The target is a DNA-binding protein from Bacillota.

Target sequence: MASYNYMMSADEVAQELNCSKSHAYKLVKAMNKELSAQGYITMAGRIPKAFWAKKMYGYEIAGN

Starting nanobody, numbered sequentially along the chain: QLQLVESGGGLVQPGGSLRLSCEASGFSVSSSGIAWYRQAPGKQRELVAFIFVDGSTSYADSVKGRFTISRDNAKNTVYLQMNSLRPEDTAIYYCAKAGVDSYGRVKVYWGKGTPVTVSS

A model of the two together, with the target as the first chain:
């Protein structure tokens, strides 16, 4: 399966938050800056769904 | 049952301040991302401010430096401190939370809204 199934695009962020695409792109960029500072490899315009879920819903990979 | 109730809206002059409150029941504000949205007449609803589970925040450019989102876990309440208000901030302000149902699907819970009018 393609690795993009585990990634969330800025457009999907905009849809989930019901916000402007401009705001969503800025948010994704800020989150990727945070991830990069922690040593993770990042992809422009996308963030891991697990990271998003932790930020939004408090879920942890290990079953929360 | 999950509820969000906004309060603190009203009429204020340009340059004034208001603090909006969003009192949650049925869930803890510390375990969920919480947002303030606003909708002016004839315009689309827009995200104003977001506070994430870890306490980090995000703001629309139009309100950066003027508005502050915060939460008080003991009162299960999220606040929006609005300073240096302008006529273009006139809108109905909504508190919202995203949740996940038992099937893992995103569901958004909206408050009733609290109207804010900024007018001389």
């Amino acid at each position: 399966m393609a690795s993009y199934n585990y990634m969330m695009s800025a457009d999907e962020v905009a849809q989930e938050l019901n916000c402007s695409k401009s705001h969503a792109y800025k948010l994704v960029k800020a989150m990727n800056k945070e991830l990069s500072a922690q040593g993770y490899i990042t992809m422009a315009g996308r963030i891991p769904k697990a990271f998003w879920a932790k930020k939004m819903y408090g879920y942890e990979i290990a079953g929360n | 049952q999950l509820q969000l109730v906004e309060s603190g809206g009203g009429l204020v002059q340009p340059g004034g301040s208001l603090r909006l409150s969003c009192e949650a029941s049925g869930f803890s504000v510390s375990s969920s991302g919480i947002a303030w949205y606003r909708q002016a007449p004839g315009k689309q609803r827009e995200l104003v401010a977001f506070i994430f589970v870890d306490g980090s925040t995000s703001y629309a450019d139009s309100v950066k430096g003027r508005f502050t989102i915060s939460r008080d876990n003991a009162k299960n309440t999220v606040y929006l401190q609005m300073n240096s208000l302008r006529p273009e901030d006139t809108a109905i302000y909504y508190c919202a939370k995203a949740g996940v149902d038992s099937y893992g699907r995103v569901k958004v819970y909206w408050g009733k809204g609290t109207p804010v009018t900024v007018s001389s």

All structures and binding effects here are computed predictions, not experimental measurements.

## Mutant 1: V106P

V106P, in the nanobody's CDR3 loop, increases predicted affinity and becomes the baseline. Both valine and proline rest against target E16, so the contacts don't explain the gain. Proline restricts the backbone and may steady the loop in a useful shape.

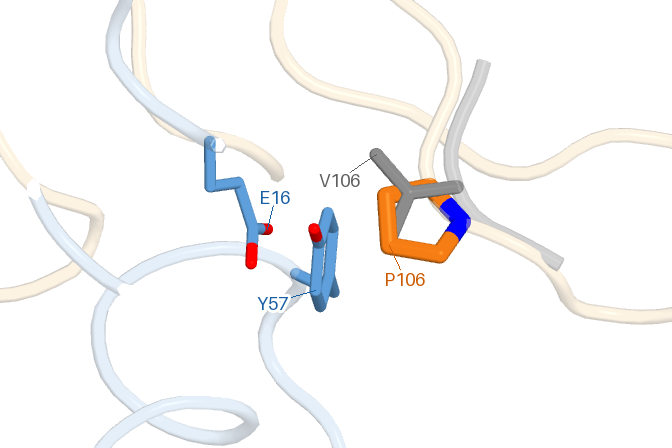
V106P near target E16 and Y57, with the old side chain gray, the new one orange and target residues blue. These views use one predicted model apiece and draw its polar contacts as dashes; only those that persist from model to model count as bonds in the text.

## Mutant 2: D54E and S58R

Together, the CDR2 changes D54E and S58R make a far poorer predicted binder. In the baseline, D54 forms a salt bridge with target K55 close to the negative E34, and S58 hydrogen-bonds to target H23. The mutant cannot be placed reliably. Either longer side chain might disturb these polar contacts.

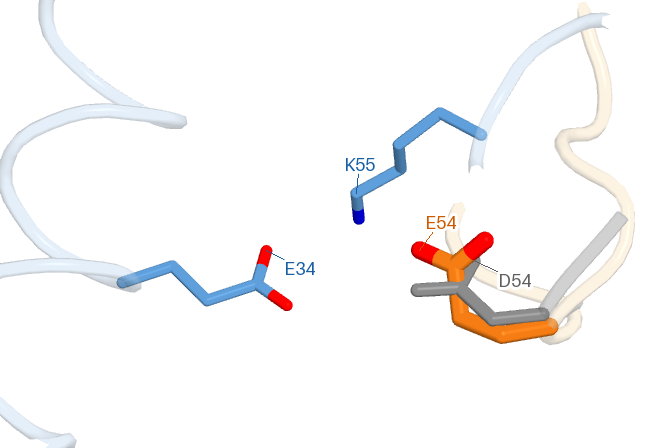
D54E overlaid on the baseline pose, with target E34 and K55.

## Mutant 3: V53Q

With V53Q in CDR2, predicted affinity decreases. Glutamine keeps the backbone hydrogen bond to target K55 and the contact with G58, but loses valine's packing against K55 and Y57. Elsewhere, binder S32 gains contact with target Y57, while binder F52 loses target W52. A compact, nonpolar side chain seems to fit better.

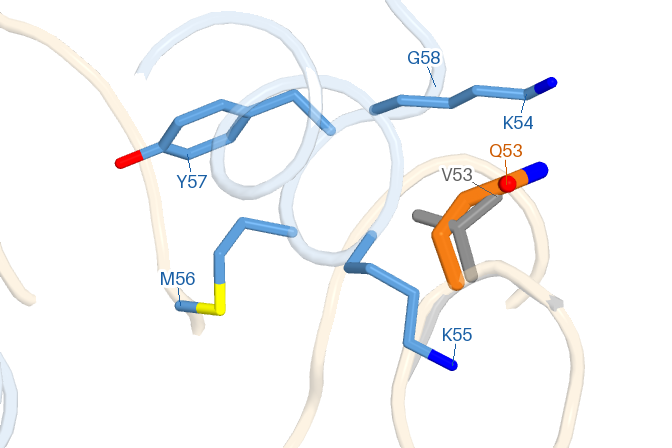
V53Q beside target K54, K55, M56, Y57 and G58.

## Mutant 4: D54S and K107V

Pairing D54S in CDR2 with K107V in CDR3 has a strongly negative predicted effect. No dependable binding pose emerges. Serine cannot replace aspartate's salt bridge to target K55, whereas binder K107 has no stable contact to lose. That suggests D54S is responsible, though the pair doesn't isolate it.

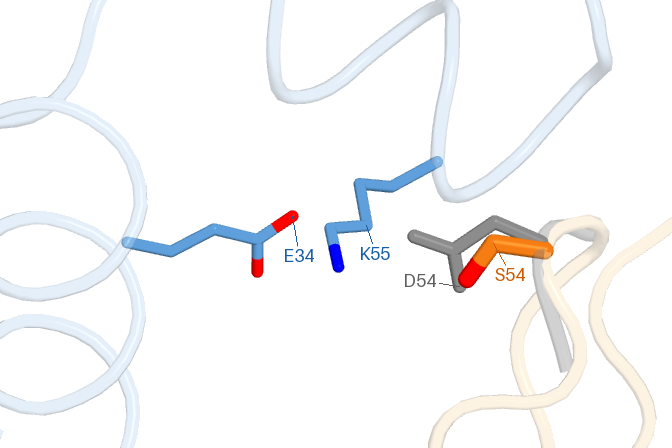
D54S superimposed on the baseline pose, near target E34 and K55.

## Mutant 5: F52Y

F52Y, in CDR2, sharply decreases predicted affinity. The phenylalanine nestles among target L27, M31, W52, K55 and M56, a largely hydrophobic pocket. Tyrosine adds only a hydroxyl, yet the nanobody's placement becomes uncertain. The pocket probably lacks the room or a hydrogen-bond partner for that group.

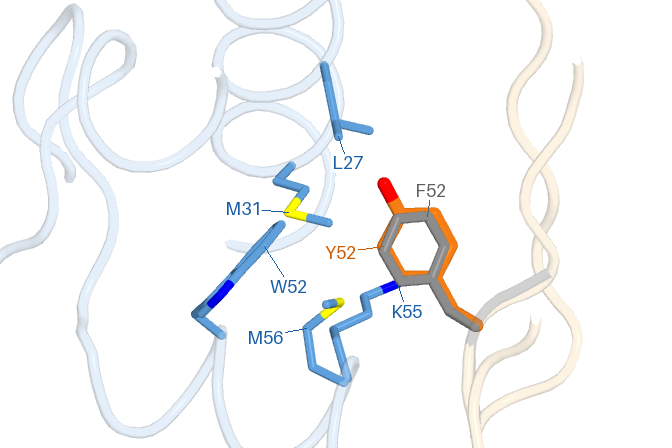
F52Y overlaid on the baseline pose, among target L27, M31, W52, K55 and M56.

## Mutant 6: S31T and F52L

S31T in CDR1 plus F52L in CDR2 gives a much poorer predicted binder, with no trustworthy pose. Binder S31 only grazes target Y57 and G58, so the pocket change is the likelier cause. Leucine is hydrophobic, but may not fill the space as a broad aromatic ring does.

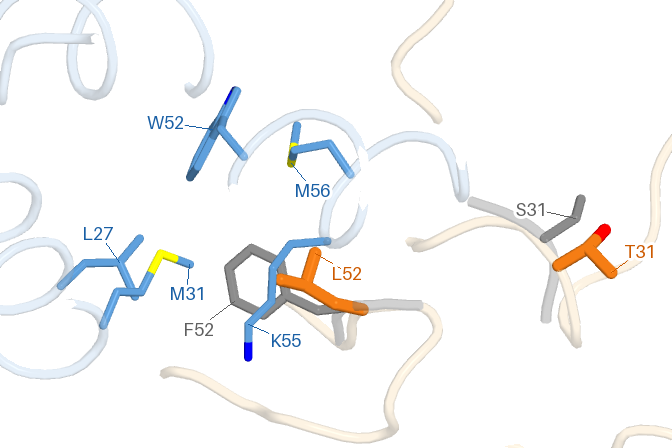
F52L and S31T on the baseline pose, with target L27, M31, W52, K55 and M56.

## Mutant 7: Y59E

Predicted affinity is essentially unchanged by Y59E in CDR2, and the baseline keeps its tyrosine. Both side chains merely brush target H23, which may be why exchanging an aromatic ring for a negative charge matters so little.

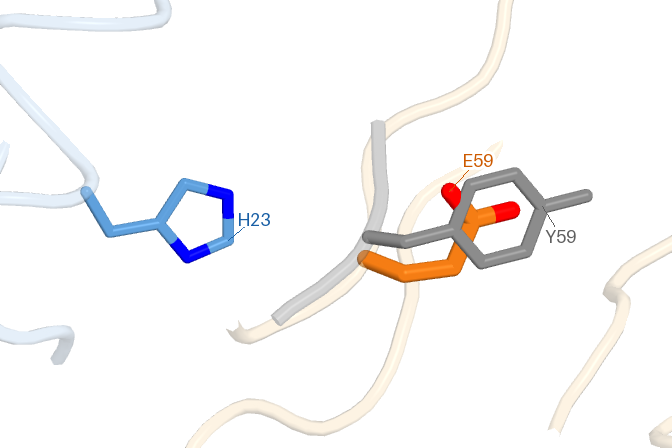
Y59E beside target H23.

## Mutant 8: S58D and P106I

When S58D in CDR2 joins P106I in CDR3, predicted affinity decreases steeply. The baseline's S58 hydrogen-bonds to target H23, and its P106 lies against target E16. The mutant's contacts are too uncertain to read. The added charge, the loss of proline's rigidity or both could be responsible.

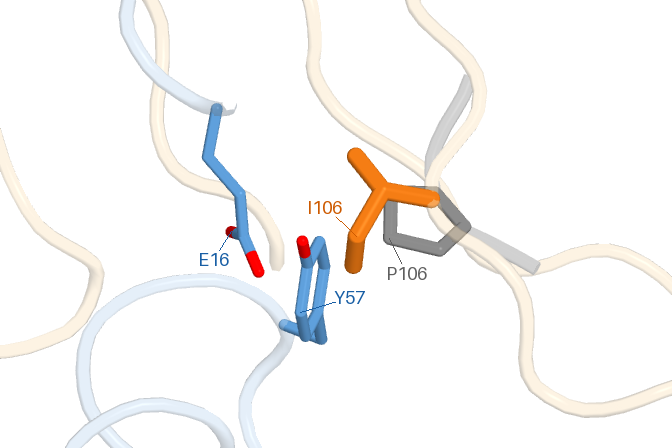
P106I with target E16 and Y57.

## Mutant 9: F52L and D54S

The predicted effect of combining F52L and D54S in CDR2 is strongly negative, and the complex has no reliable arrangement. The pair removes both the ring in the hydrophobic pocket and the salt bridge to target K55. Either loss could matter, and their shares cannot be separated.

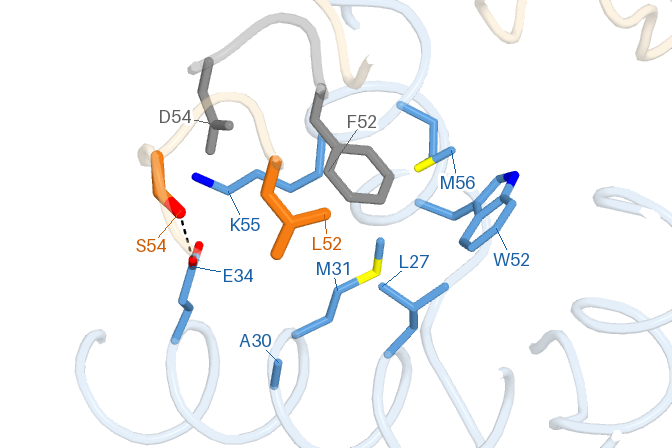
F52L and D54S among target L27, M31, E34, W52, K55 and M56.

## Mutant 10: F52K and V100Q

F52K in CDR2 with V100Q in CDR3 yields a far poorer predicted binder whose position is unresolved. Lysine would bring charge into the hydrophobic pocket, while glutamine replaces a valine that leans on target Y57. Both plausibly weaken nonpolar packing.

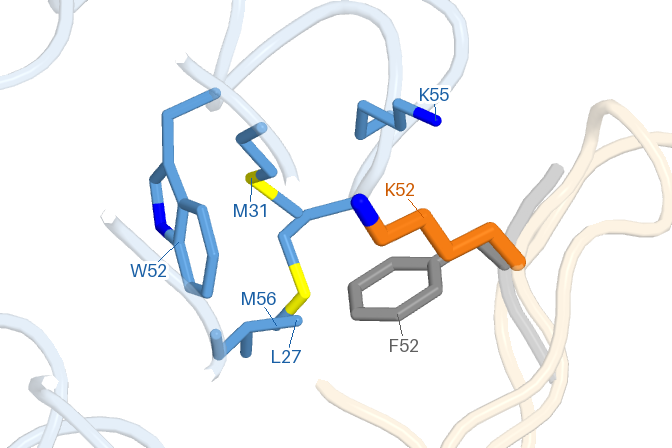
F52K overlaid on the baseline pose, with target L27, M31, W52, K55 and M56.

## Mutant 11: S28T and K107V

S28T in CDR1 with K107V in CDR3 yields a better predicted binder, and both join V106P in the baseline. Neither position holds a steady target contact before or after, so any benefit is presumably indirect. K107V's presence here also strengthens the suspicion that D54S hurts mutant 4.

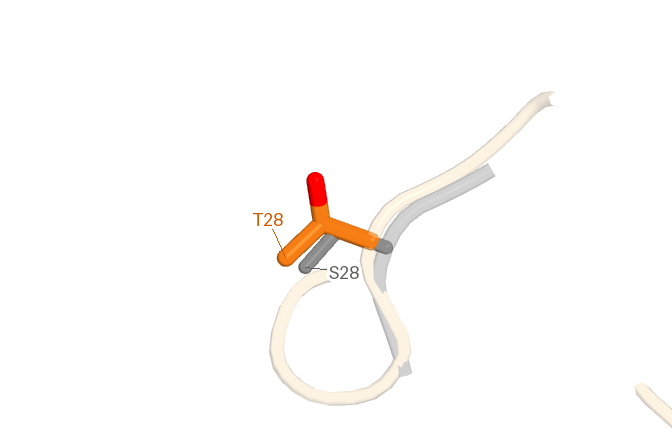
S28T, with no target residue close enough to draw.

## Mutant 12: S31R and F52L

Combining S31R in CDR1 with F52L in CDR2 greatly decreases predicted affinity and leaves no credible pose. Arginine adds bulk and charge where serine skims target Y57 and G58. Every mutant containing F52L fares badly, which points toward the lost ring, although that change is never tested alone.

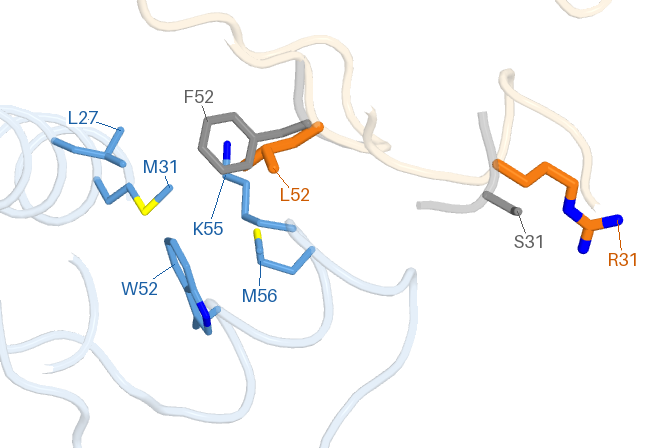
F52L and S31R on the baseline pose, near target L27, M31, W52, K55 and M56.

## Mutant 13: Y59N and P106Y

Y59N in CDR2 and P106Y in CDR3 have a large negative predicted effect. Binder position 59 trades a faint touch on target H23 for a backbone hydrogen bond to K26. Binder position 106 switches from target E16 to Y57. Since Y59E is tolerated, replacing proline with a bulky ring seems the likelier problem.

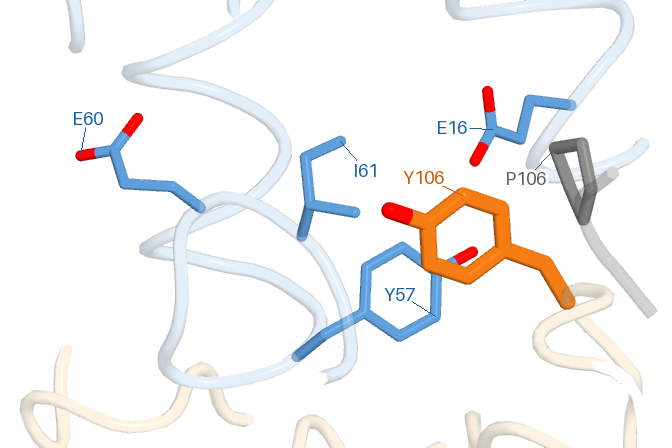
P106Y with target E16, Y57, E60 and I61.

## Mutant 14: S30G and I34M

The CDR1 changes S30G and I34M have a positive predicted effect, and both enter the baseline. Neither the old nor the new residues engage the target consistently, so contacts offer no explanation. Either change might help position the nearby binder G33, whose backbone hydrogen-bonds to that of target M56.

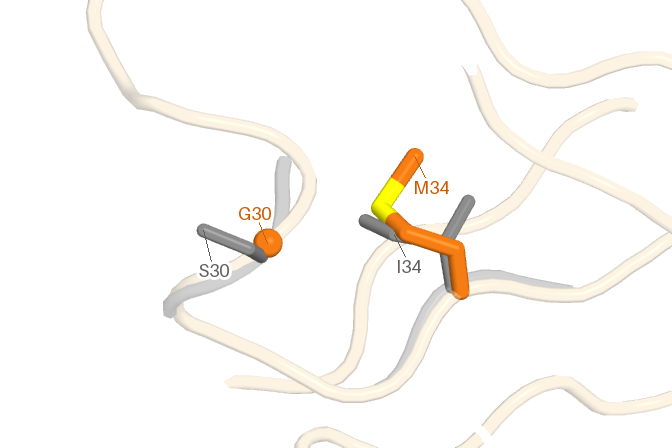
S30G and I34M, with no target residue near enough to show.

## Mutant 15: G99L

G99L, in CDR3, makes a much poorer predicted binder. Glycine and leucine both make only glancing contact with target Y57, leaving the drop unexplained. The loop may need glycine's small size or backbone freedom between A98 and V100, the binder residues that press against that tyrosine.

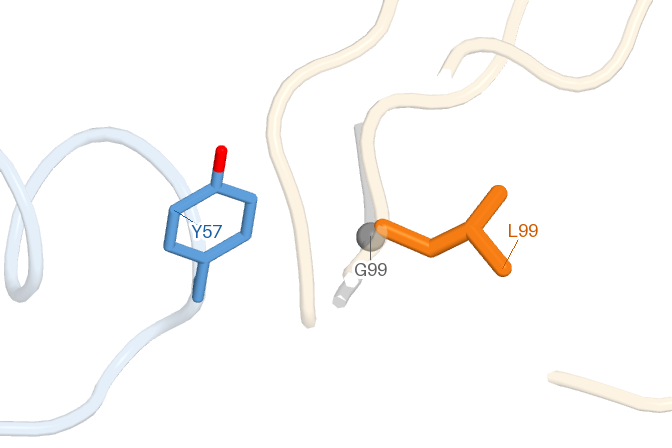
G99L beside target Y57.

## Mutant 16: S58Q and A98L

With S58Q in CDR2 and A98L in CDR3, predicted affinity decreases sharply. Glutamine contacts target L27 in place of serine's hydrogen bond to H23. Leucine keeps alanine's contact with target Y57 and adds M56, but binder F52 loses touch with target W52. The extra bulk may shift an already close fit.

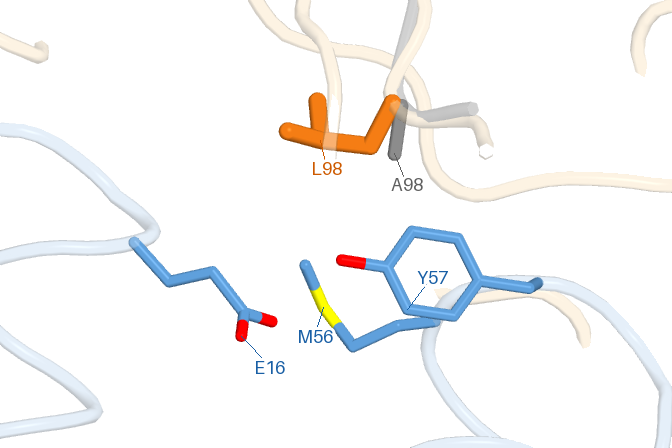
A98L with target E16, M56 and Y57.

## What the predictions favor

The best design is mutant 14, carrying S28T, S30G, I34M, V106P and K107V. It is a far better predicted binder than the start, and its interface is modelled with moderate confidence.

Final sequence: QLQLVESGGGLVQPGGSLRLSCEASGFTVGSSGMAWYRQAPGKQRELVAFIFVDGSTSYADSVKGRFTISRDNAKNTVYLQMNSLRPEDTAIYYCAKAGVDSYGRPVVYWGKGTPVTVSS

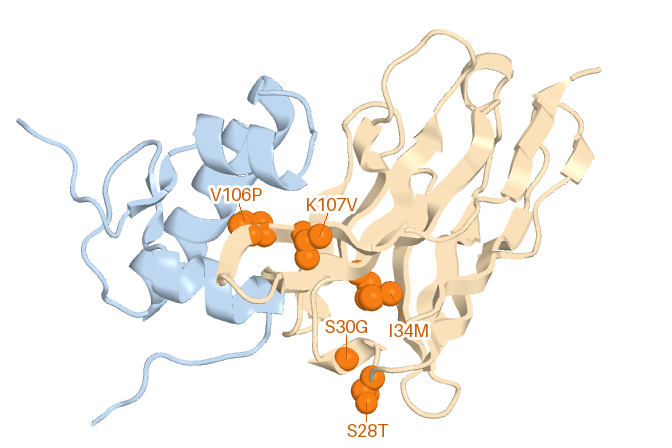
The final complex, with the target pale blue, the binder pale orange and side chains that differ from the start as orange spheres.

Most clearly, the predictions favor phenylalanine at binder position 52, filling the target's hydrophobic pocket. Around it, they favor a compact nonpolar V53, a short acidic D54 paired with target K55, and a small polar S58 for target H23. In CDR3, they favor modest nonpolar side chains at 98 and 100 against target Y57, glycine between them, and proline at 106 beside target E16.

Other modelled contacts go untested. Binder Y37, L47 and F50 gather around target L17, binder G33 pairs backbones with target M56, and binder D61 forms a salt bridge with target K26.

The predictions argue against adding polarity or removing the ring at binder position 52, and against enlarging 99. Less directly, paired changes caution against altering D54 or enlarging 58 and 98. The better predicted binders keep the central contacts intact and differ in the loops around them.